Scientist: A tyrosine sits on one of the target's helices, near a loop carrying methionine, proline and leucine. That is our site on a GyrI-like small molecule binding domain-containing protein from Paenibacillus.

The target is: MKSSSIVKDDMKKRLKGVYSTAEKSKQVTLHTLPDLKYIVMTRQGKFDICKLNESNKVYKCLNRIKHYTAKEQNRNFIIGPTEFECEDRTAEAASITIMICVPDYLEDRQPHSAMMDSLGGVEPSICFKTIPGGTFAQILHEGPYDDMIHTKAKFAEGIASKGYVPVGAQTEIVMNPMLHHNLCKIIVRQRIETRTT

The starting 90-residue minibinder is: MKVSEIPMDDILFQLYIGFSAKETIEAIMADVPEEERTEAVLEKAEEAERILRRLKRLLEKKEPDKKAIRKLSRRLKKVLREIDAIREAQ

Here is the predicted structure of the unmutated complex.
């Protein structure tokens, strides 16, 4: 089978208004998102934005799934930006969820098959998850990761000033290779709702 | 900070998770002060970028050639050391 005949789905291009607009603006922007499918993995550990390789199991699984989609579905895709959620970035052992947006045509059986093929065993936290669509706020953080507290304060103020309240968890989307803590490009994303009072 | 001290496994991981060679060399060079970014340093960074492109193609294969990856990784490390040597000499 010739690889040049398979179109590669690129979630960044499908959602380019979400990703490209955030890259140019240091102000809060609003986005309406559709339902999005993710492959997720949760691990425990010390949070370190530059040590994503500690979560390589989910990436091995995802790369194996790309082979299934090429062979079995005549589809391929580009691995999208890594997103993460961590409730306590200062803890020595925190719950860290790694999430990567994937095309909708991926099948629920594929993560287990990929784990058996690529890991030689089951990682129980690896699965697909669909996050419902809705209205989200985003802000771009460029600079030292230690300055994220300032970006998040500006983010909260921007959300409130636009008449919204945050709902649920906040995620961070890694837009550049994280080889240094001092120069990062991260999109912070938050589901929001209009204030009812 | 010396660019040659960045762990090679961390660099290879960035290519593996989808970043381009260009994005990766930009991240490697991110802490190099503007005044140190002379033509000599930038020419070596371009050489490093070419090696990163070759590494990315190897990492994308279903059956990665581990020997070729190790050989190119050693060559990349050497080029990064050369960048640091030029930075120190100027």
């Amino acid at each position: 089978m010739k690889s040049s005949s398979i179109v590669k789905d690129d979630m960044k291009k499908r959602l380019k208004g979400v990703y490209s607009t955030a890259e140019k603006s240091k102000q809060v922007t609003l986005h309406t998102l559709p339902d999005l499918k993710y492959i997720v993995m949760t691990r425990q550990g010390k949070f370190d934005i530059c040590k994503l390789n500690e979560s390589n199991k989910v990436y091995k699984c995802l790369n194996r799934i790309k082979h299934y989609t090429a062979k079995e579905q005549n589809r391929n895709f580009i691995i999208g930006p890594t997103e993460f959620e961590c409730e306590d970035r200062t803890a020595e052992a925190a719950s860290i969820t790694i999430m990567i947006c994937v095309p909708d045509y991926l099948e629920d059986r594929q993560p287990h098959s990929a784990m058996m093929d690529s890991l030689g065993g089951v990682e129980p936290s690896i699965c697909f998850k669909t996050i419902p669509g809705g209205t989200f706020a985003q802000i771009l953080h460029e600079g030292p990761y230690d300055d994220m507290i300032h970006t998040k304060a500006k983010f909260a103020e921007g959300i409130a000033s636009k008449g919204y309240v945050p709902v649920g968890a906040q995620t961070e989307i890694v837009m550049n290779p994280m080889l240094h803590h001092n120069l990062c490009k991260i999109i912070v994303r938050q589901r929001i709702e209009t204030r009812t009072t | 900070m010396k660019v040659s001290e960045i762990p090679m496994d961390d660099i290879l991981f960035q290519l593996y998770i989808g970043f381009s060679a260009k994005e990766t060399i930009e991240a490697i060079m991110a802490d190099v002060p503007e005044e140190e970014r002379t033509e000599a340093v930038l020419e070596k960074a371009e050489e490093a970028e070419r090696i990163l492109r070759r590494l990315k193609r190897l990492l994308e294969k279903k059956e990665p050639d581990k020997k070729a990856i190790r050989k190119l990784s050693r060559r990349l490390k050497k080029v990064l050391r050369e960048i640091d040597a030029i930075r120190e000499a100027q």

Colleague: Every structure and binding verdict here is computed, not measured. Each variant changes the binder and is compared with the parent sequence, the best design so far.

Scientist: Weaker or stronger: the binder with I11→W and I17→M?

Colleague: Much weaker, by prediction. In the binder's first helix, I11 rests on the target's L179 and I17 on its Y59. The variant has no reliable pose. Tryptophan's bulk or methionine's length may disturb the fit.

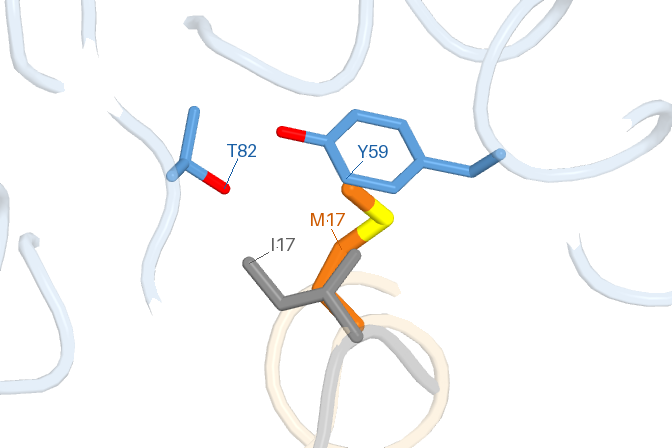
I17→M, overlaid on the parent pose near target Y59 and T82, with the old side chain gray, the new one orange and target residues blue. Throughout, dashed lines are the polar contacts of just the one model drawn; the text goes by what most predictions agree on, which may be fewer bonds.

Scientist: I'm curious whether F13→S and E23→W leave the target bound more firmly.

Colleague: No, far less firmly in the model. The binder's F13, in helix one, covers target L52, N53, N56 and Y59, while its E23, in helix two, meets target P177. No convincing complex forms, plausibly because serine cannot replace that broad ring, though tryptophan may also crowd the loop.

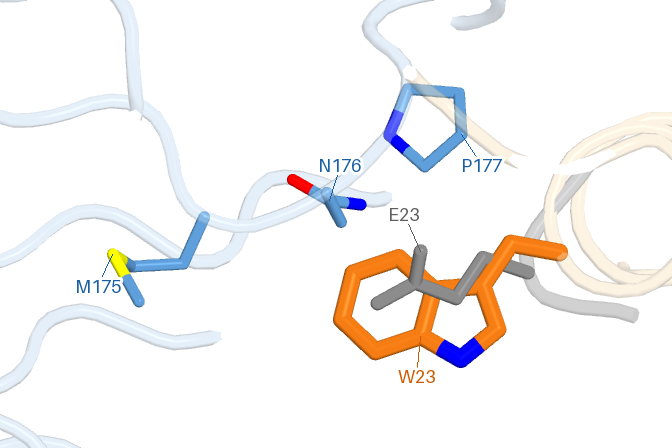
E23→W beside target M175, N176 and P177.

Scientist: Would ordering D10→L, I17→Y and F19→L give me a better binder?

Colleague: No, a much worse one is predicted, with no dependable pose. Leucine cannot make the salt bridge to target K51 or hydrogen bond to target N53 that D10 supplies from helix one. The binder also adds bulk by target Y59 and loses the F19 ring, which lies against target M175, N176 and P177. Any of these could matter.

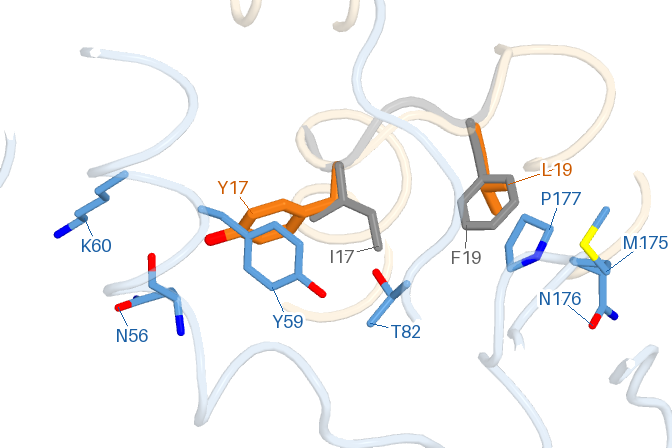
I17→Y and F19→L, overlaid on the parent pose near target Y59, M175, N176 and P177.

Scientist: With I28→F and K62→R, would the binder hold on more firmly?

Colleague: No, less firmly, as modelled. In helix two, I28 only grazes target L179 and H180, and K62 reaches target H67 from a binder loop. Both replacements are larger, and arginine keeps the positive charge, but the pose is too uncertain to show a cause.

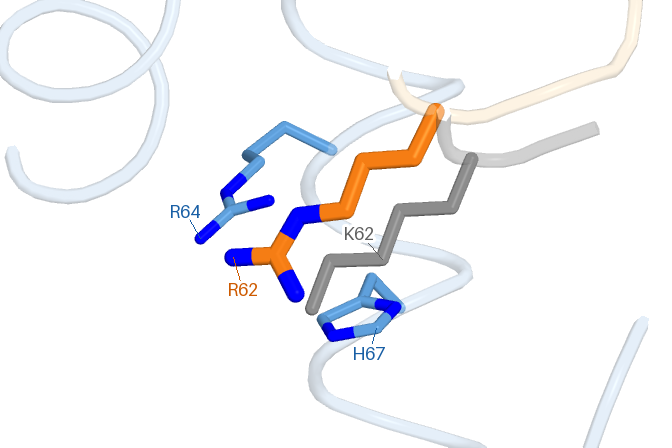
K62→R beside target R64 and H67.

Scientist: Weaker or stronger with I6→V, E23→D and T24→V?

Colleague: Stronger, by prediction, so this becomes the parent sequence. V6, in the binder's opening loop, keeps target L179 but loses H180. Binder D23 still meets target P177, and V24 remains marginal. Other contacts disappear, including a hydrogen bond from binder Y16 to target N63, so the contacts don't explain the gain.

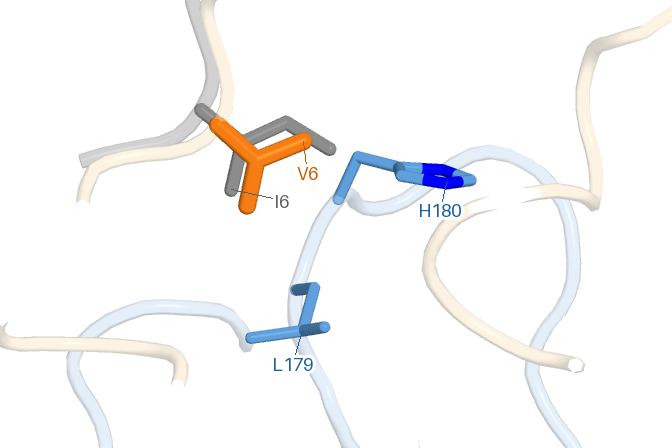
I6→V beside target L179 and H180.

Scientist: Do I17→M and F19→I leave the target bound more firmly than that parent does?

Colleague: No, predicted binding is far weaker, and the binder finds no settled placement. Branched isoleucine may fit the target's M175 to P177 stretch less well than a flat ring, although methionine beside target Y59 could contribute.

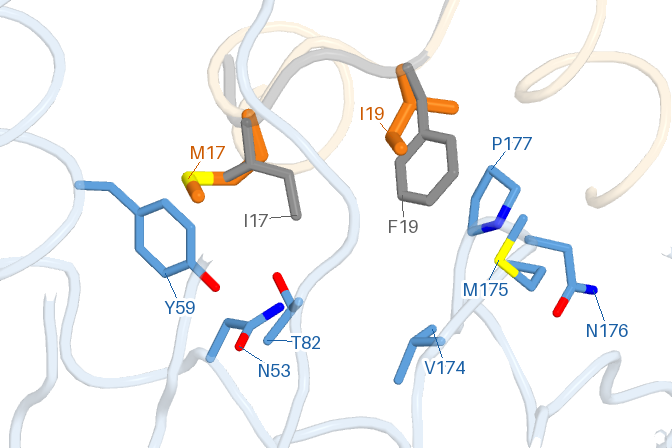
I17→M and F19→I, overlaid on the parent pose near target Y59, M175, N176 and P177.

Scientist: Would I get a better binder from I17→L and V24→M?

Colleague: No, expect a worse one. L17 still touches target Y59, and M24 now lies against target P177. Binder Y16 regains its hydrogen bond, but both it and F13 lose target Y59, and K62 loses target H67. The new side chains may nudge the binder off the target helix.

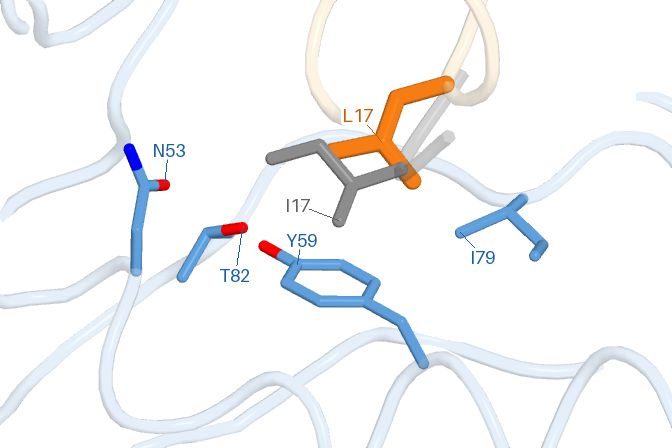
I17→L among target N53, Y59, I79 and T82.

Scientist: If it carried I17→D and K62→D, would it grip more firmly?

Colleague: No, less firmly in the prediction. D62 removes a positive charge near the target's R64 but hardly reaches its H67, and D17 only brushes target Y59 and T82. The lost packing probably outweighs any relief from repulsion.

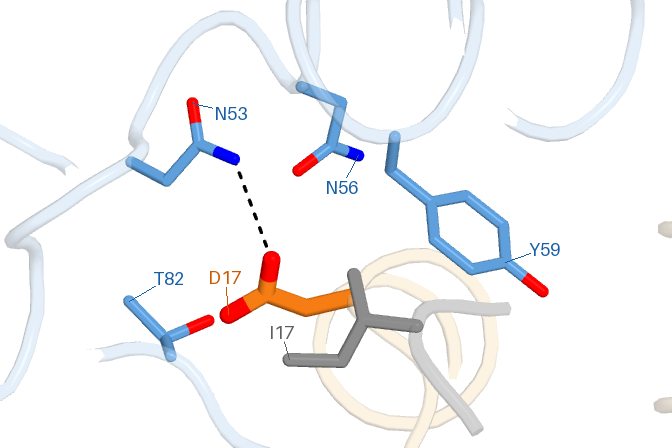
I17→D among target N53, N56, Y59 and T82.

Scientist: Weaker or stronger: F19→D, I28→Y and K62→D together?

Colleague: Much weaker, as computed, with no trustworthy pose. Replacing the binder's F19 ring with a charge beside target M175 and P177 is a likely cost. The larger residue near target L179 and the shorter one near H67 cannot be excluded.

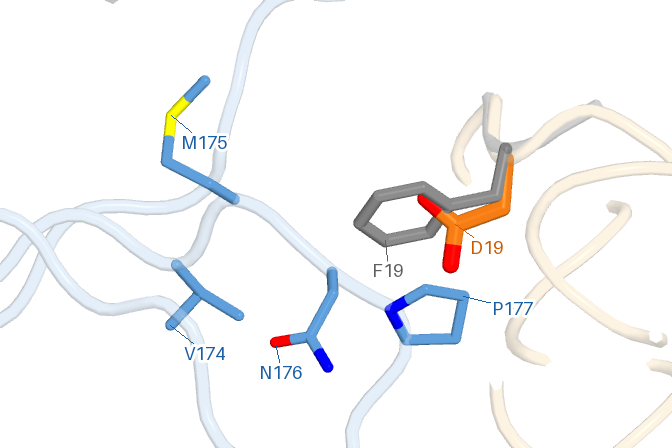
F19→D, overlaid on the parent pose beside target V174, M175, N176 and P177.

Scientist: I'd like your view on whether I17→A and D23→E bind the target more firmly.

Colleague: Yes, more firmly in the model, and both carry forward. Alanine still contacts target Y59, so a methyl group seems sufficient there. The restored E23 keeps target P177 and, being longer than aspartate, reaches target K12 for a salt bridge. Either change could account for the gain.

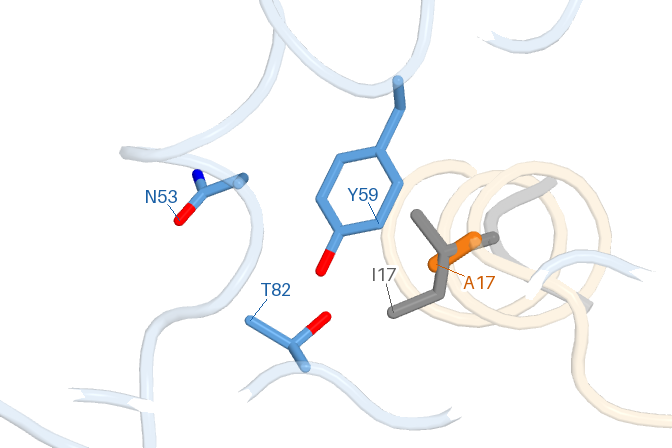
I17→A beside target N53, Y59 and T82.

Scientist: Would ordering I11→M and Y16→S improve on what I have now?

Colleague: No, the predicted binder is far worse. Position 11 only skims target L179 either way. Y16, in helix one, lies across target Y59, K60 and N63, with a backbone hydrogen bond to N63, whereas serine scarcely reaches target Y59 and I79. Losing the ring is the likelier cause.

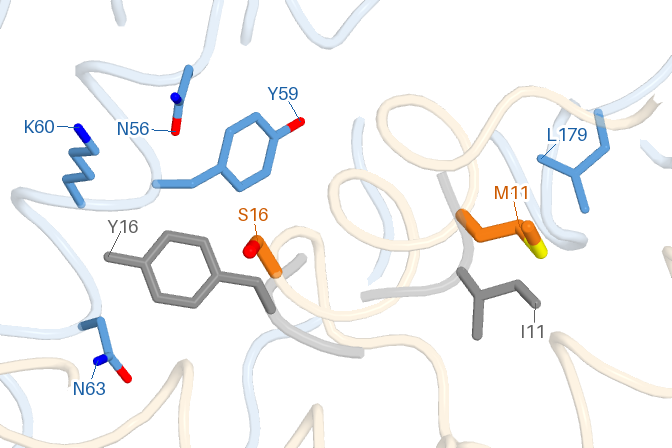
Y16→S and I11→M with target Y59, K60, N63 and L179.

Scientist: Given Q14→I and Y16→T instead, would it hold more firmly?

Colleague: No, less firmly, by prediction. From helix one, I14 preserves glutamine's contacts with target P177 and L179, but T16 merely grazes target N63 and I79. Binder A27 gains target L179, while E23 loses its salt bridge. Again, a small side chain seems a poor substitute for Y16.

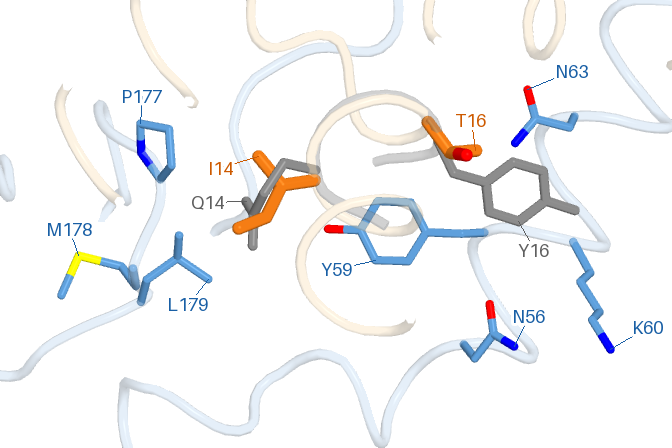
Y16→T and Q14→I with target Y59, N63, P177 and L179.

Scientist: Weaker or stronger with A17→D, I51→E and E60→S?

Colleague: Much weaker in the model, and no clear pose emerges. Aspartate puts a charge against target Y59. In binder helix three, serine cannot keep E60's salt bridges to target K8 and K66. I51 has no consistent target contact, so any effect there may come through the binder's own fold.

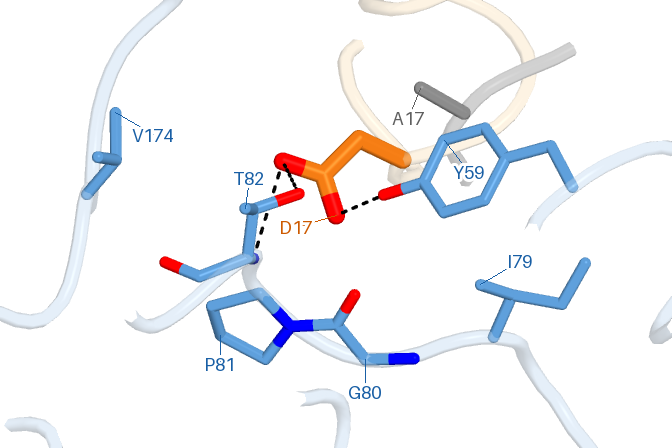
A17→D among target Y59, I79, T82 and V174.

Scientist: I wonder whether D31→F and K62→E leave the target more firmly bound.

Colleague: Yes, more firmly, as predicted, and both join the parent sequence. In helix two, D31 hardly meets target H180 and H181, whereas F31 settles against L179 and H180. Binder E62 keeps target H67, adding salt bridges to R64 and K71 and backbone hydrogen bonds to R64 and H67. Binder Q14 also gains a hydrogen bond to the backbone of target M178. A ring suits that loop and an acid suits the basic patch, but their shares are unresolved.

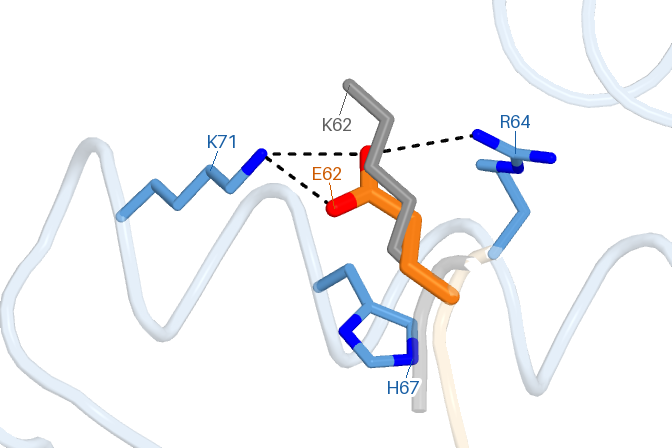
K62→E beside target R64, H67 and K71.

Scientist: Would A17→Y and K61→Q give me a better binder?

Colleague: No, a far worse one is expected. Y17 still meets target Y59, while Q61, in the binder loop, loses a faint touch on target H67. Binder F13 trades target L52 for N56, and A30 gains target L183, but Y16 loses its packing on target K60 and its backbone hydrogen bond to N63. The large ring may displace its neighbours.

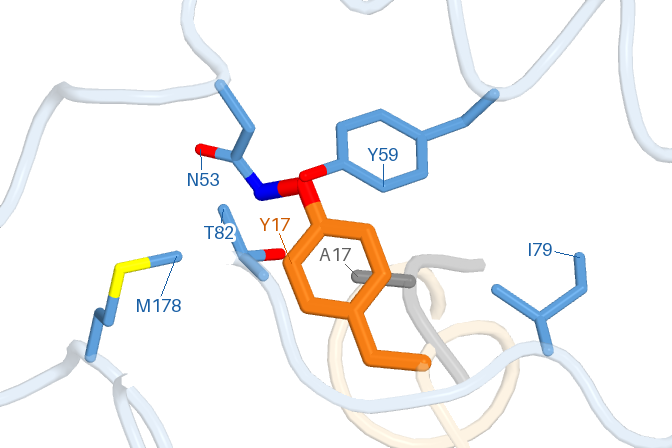
A17→Y among target N53, Y59, I79, T82 and M178.

Scientist: Which design comes out best?

Colleague: The one carrying I6→V, I17→A, T24→V, D31→F and K62→E. It has a confidently modelled interface and is predicted to bind far better than the start.

Its sequence is: MKVSEVPMDDILFQLYAGFSAKEVIEAIMAFVPEEERTEAVLEKAEEAERILRRLKRLLEKEEPDKKAIRKLSRRLKKVLREIDAIREAQ

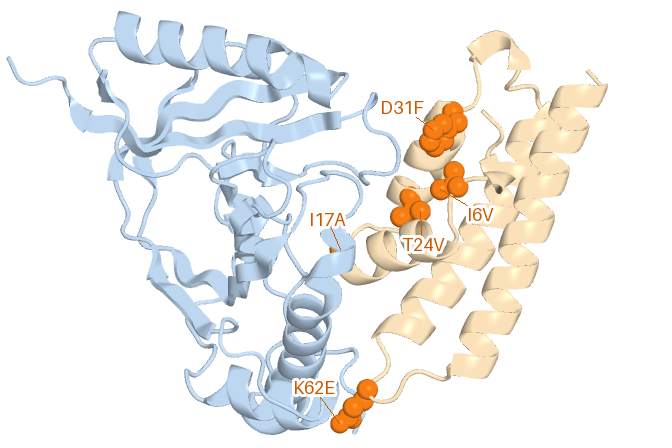
The final complex, with the target pale blue, the binder pale orange and side chains that differ from the start as orange spheres.

Scientist: So what does this target want from a binder?

Colleague: The predictions favor aromatic rings at binder positions 13 and 16 around target Y59, with a small, nonpolar alanine at 17. Along the target's M175 to H180 loop, they favor phenylalanines at 19 and 31, supported by binder V6, Q14, E23 and A27. Acids complement the target's basic residues: binder D10 pairs with target K51, E62 with target R64 and K71, and E63 with target R64.

They disfavor removing the rings at 13, 16 or 19, putting bulk or negative charge at 17, and using aspartate at 62, where glutamate's reach may matter. Because the changes always come in groups, each of these preferences remains an inference.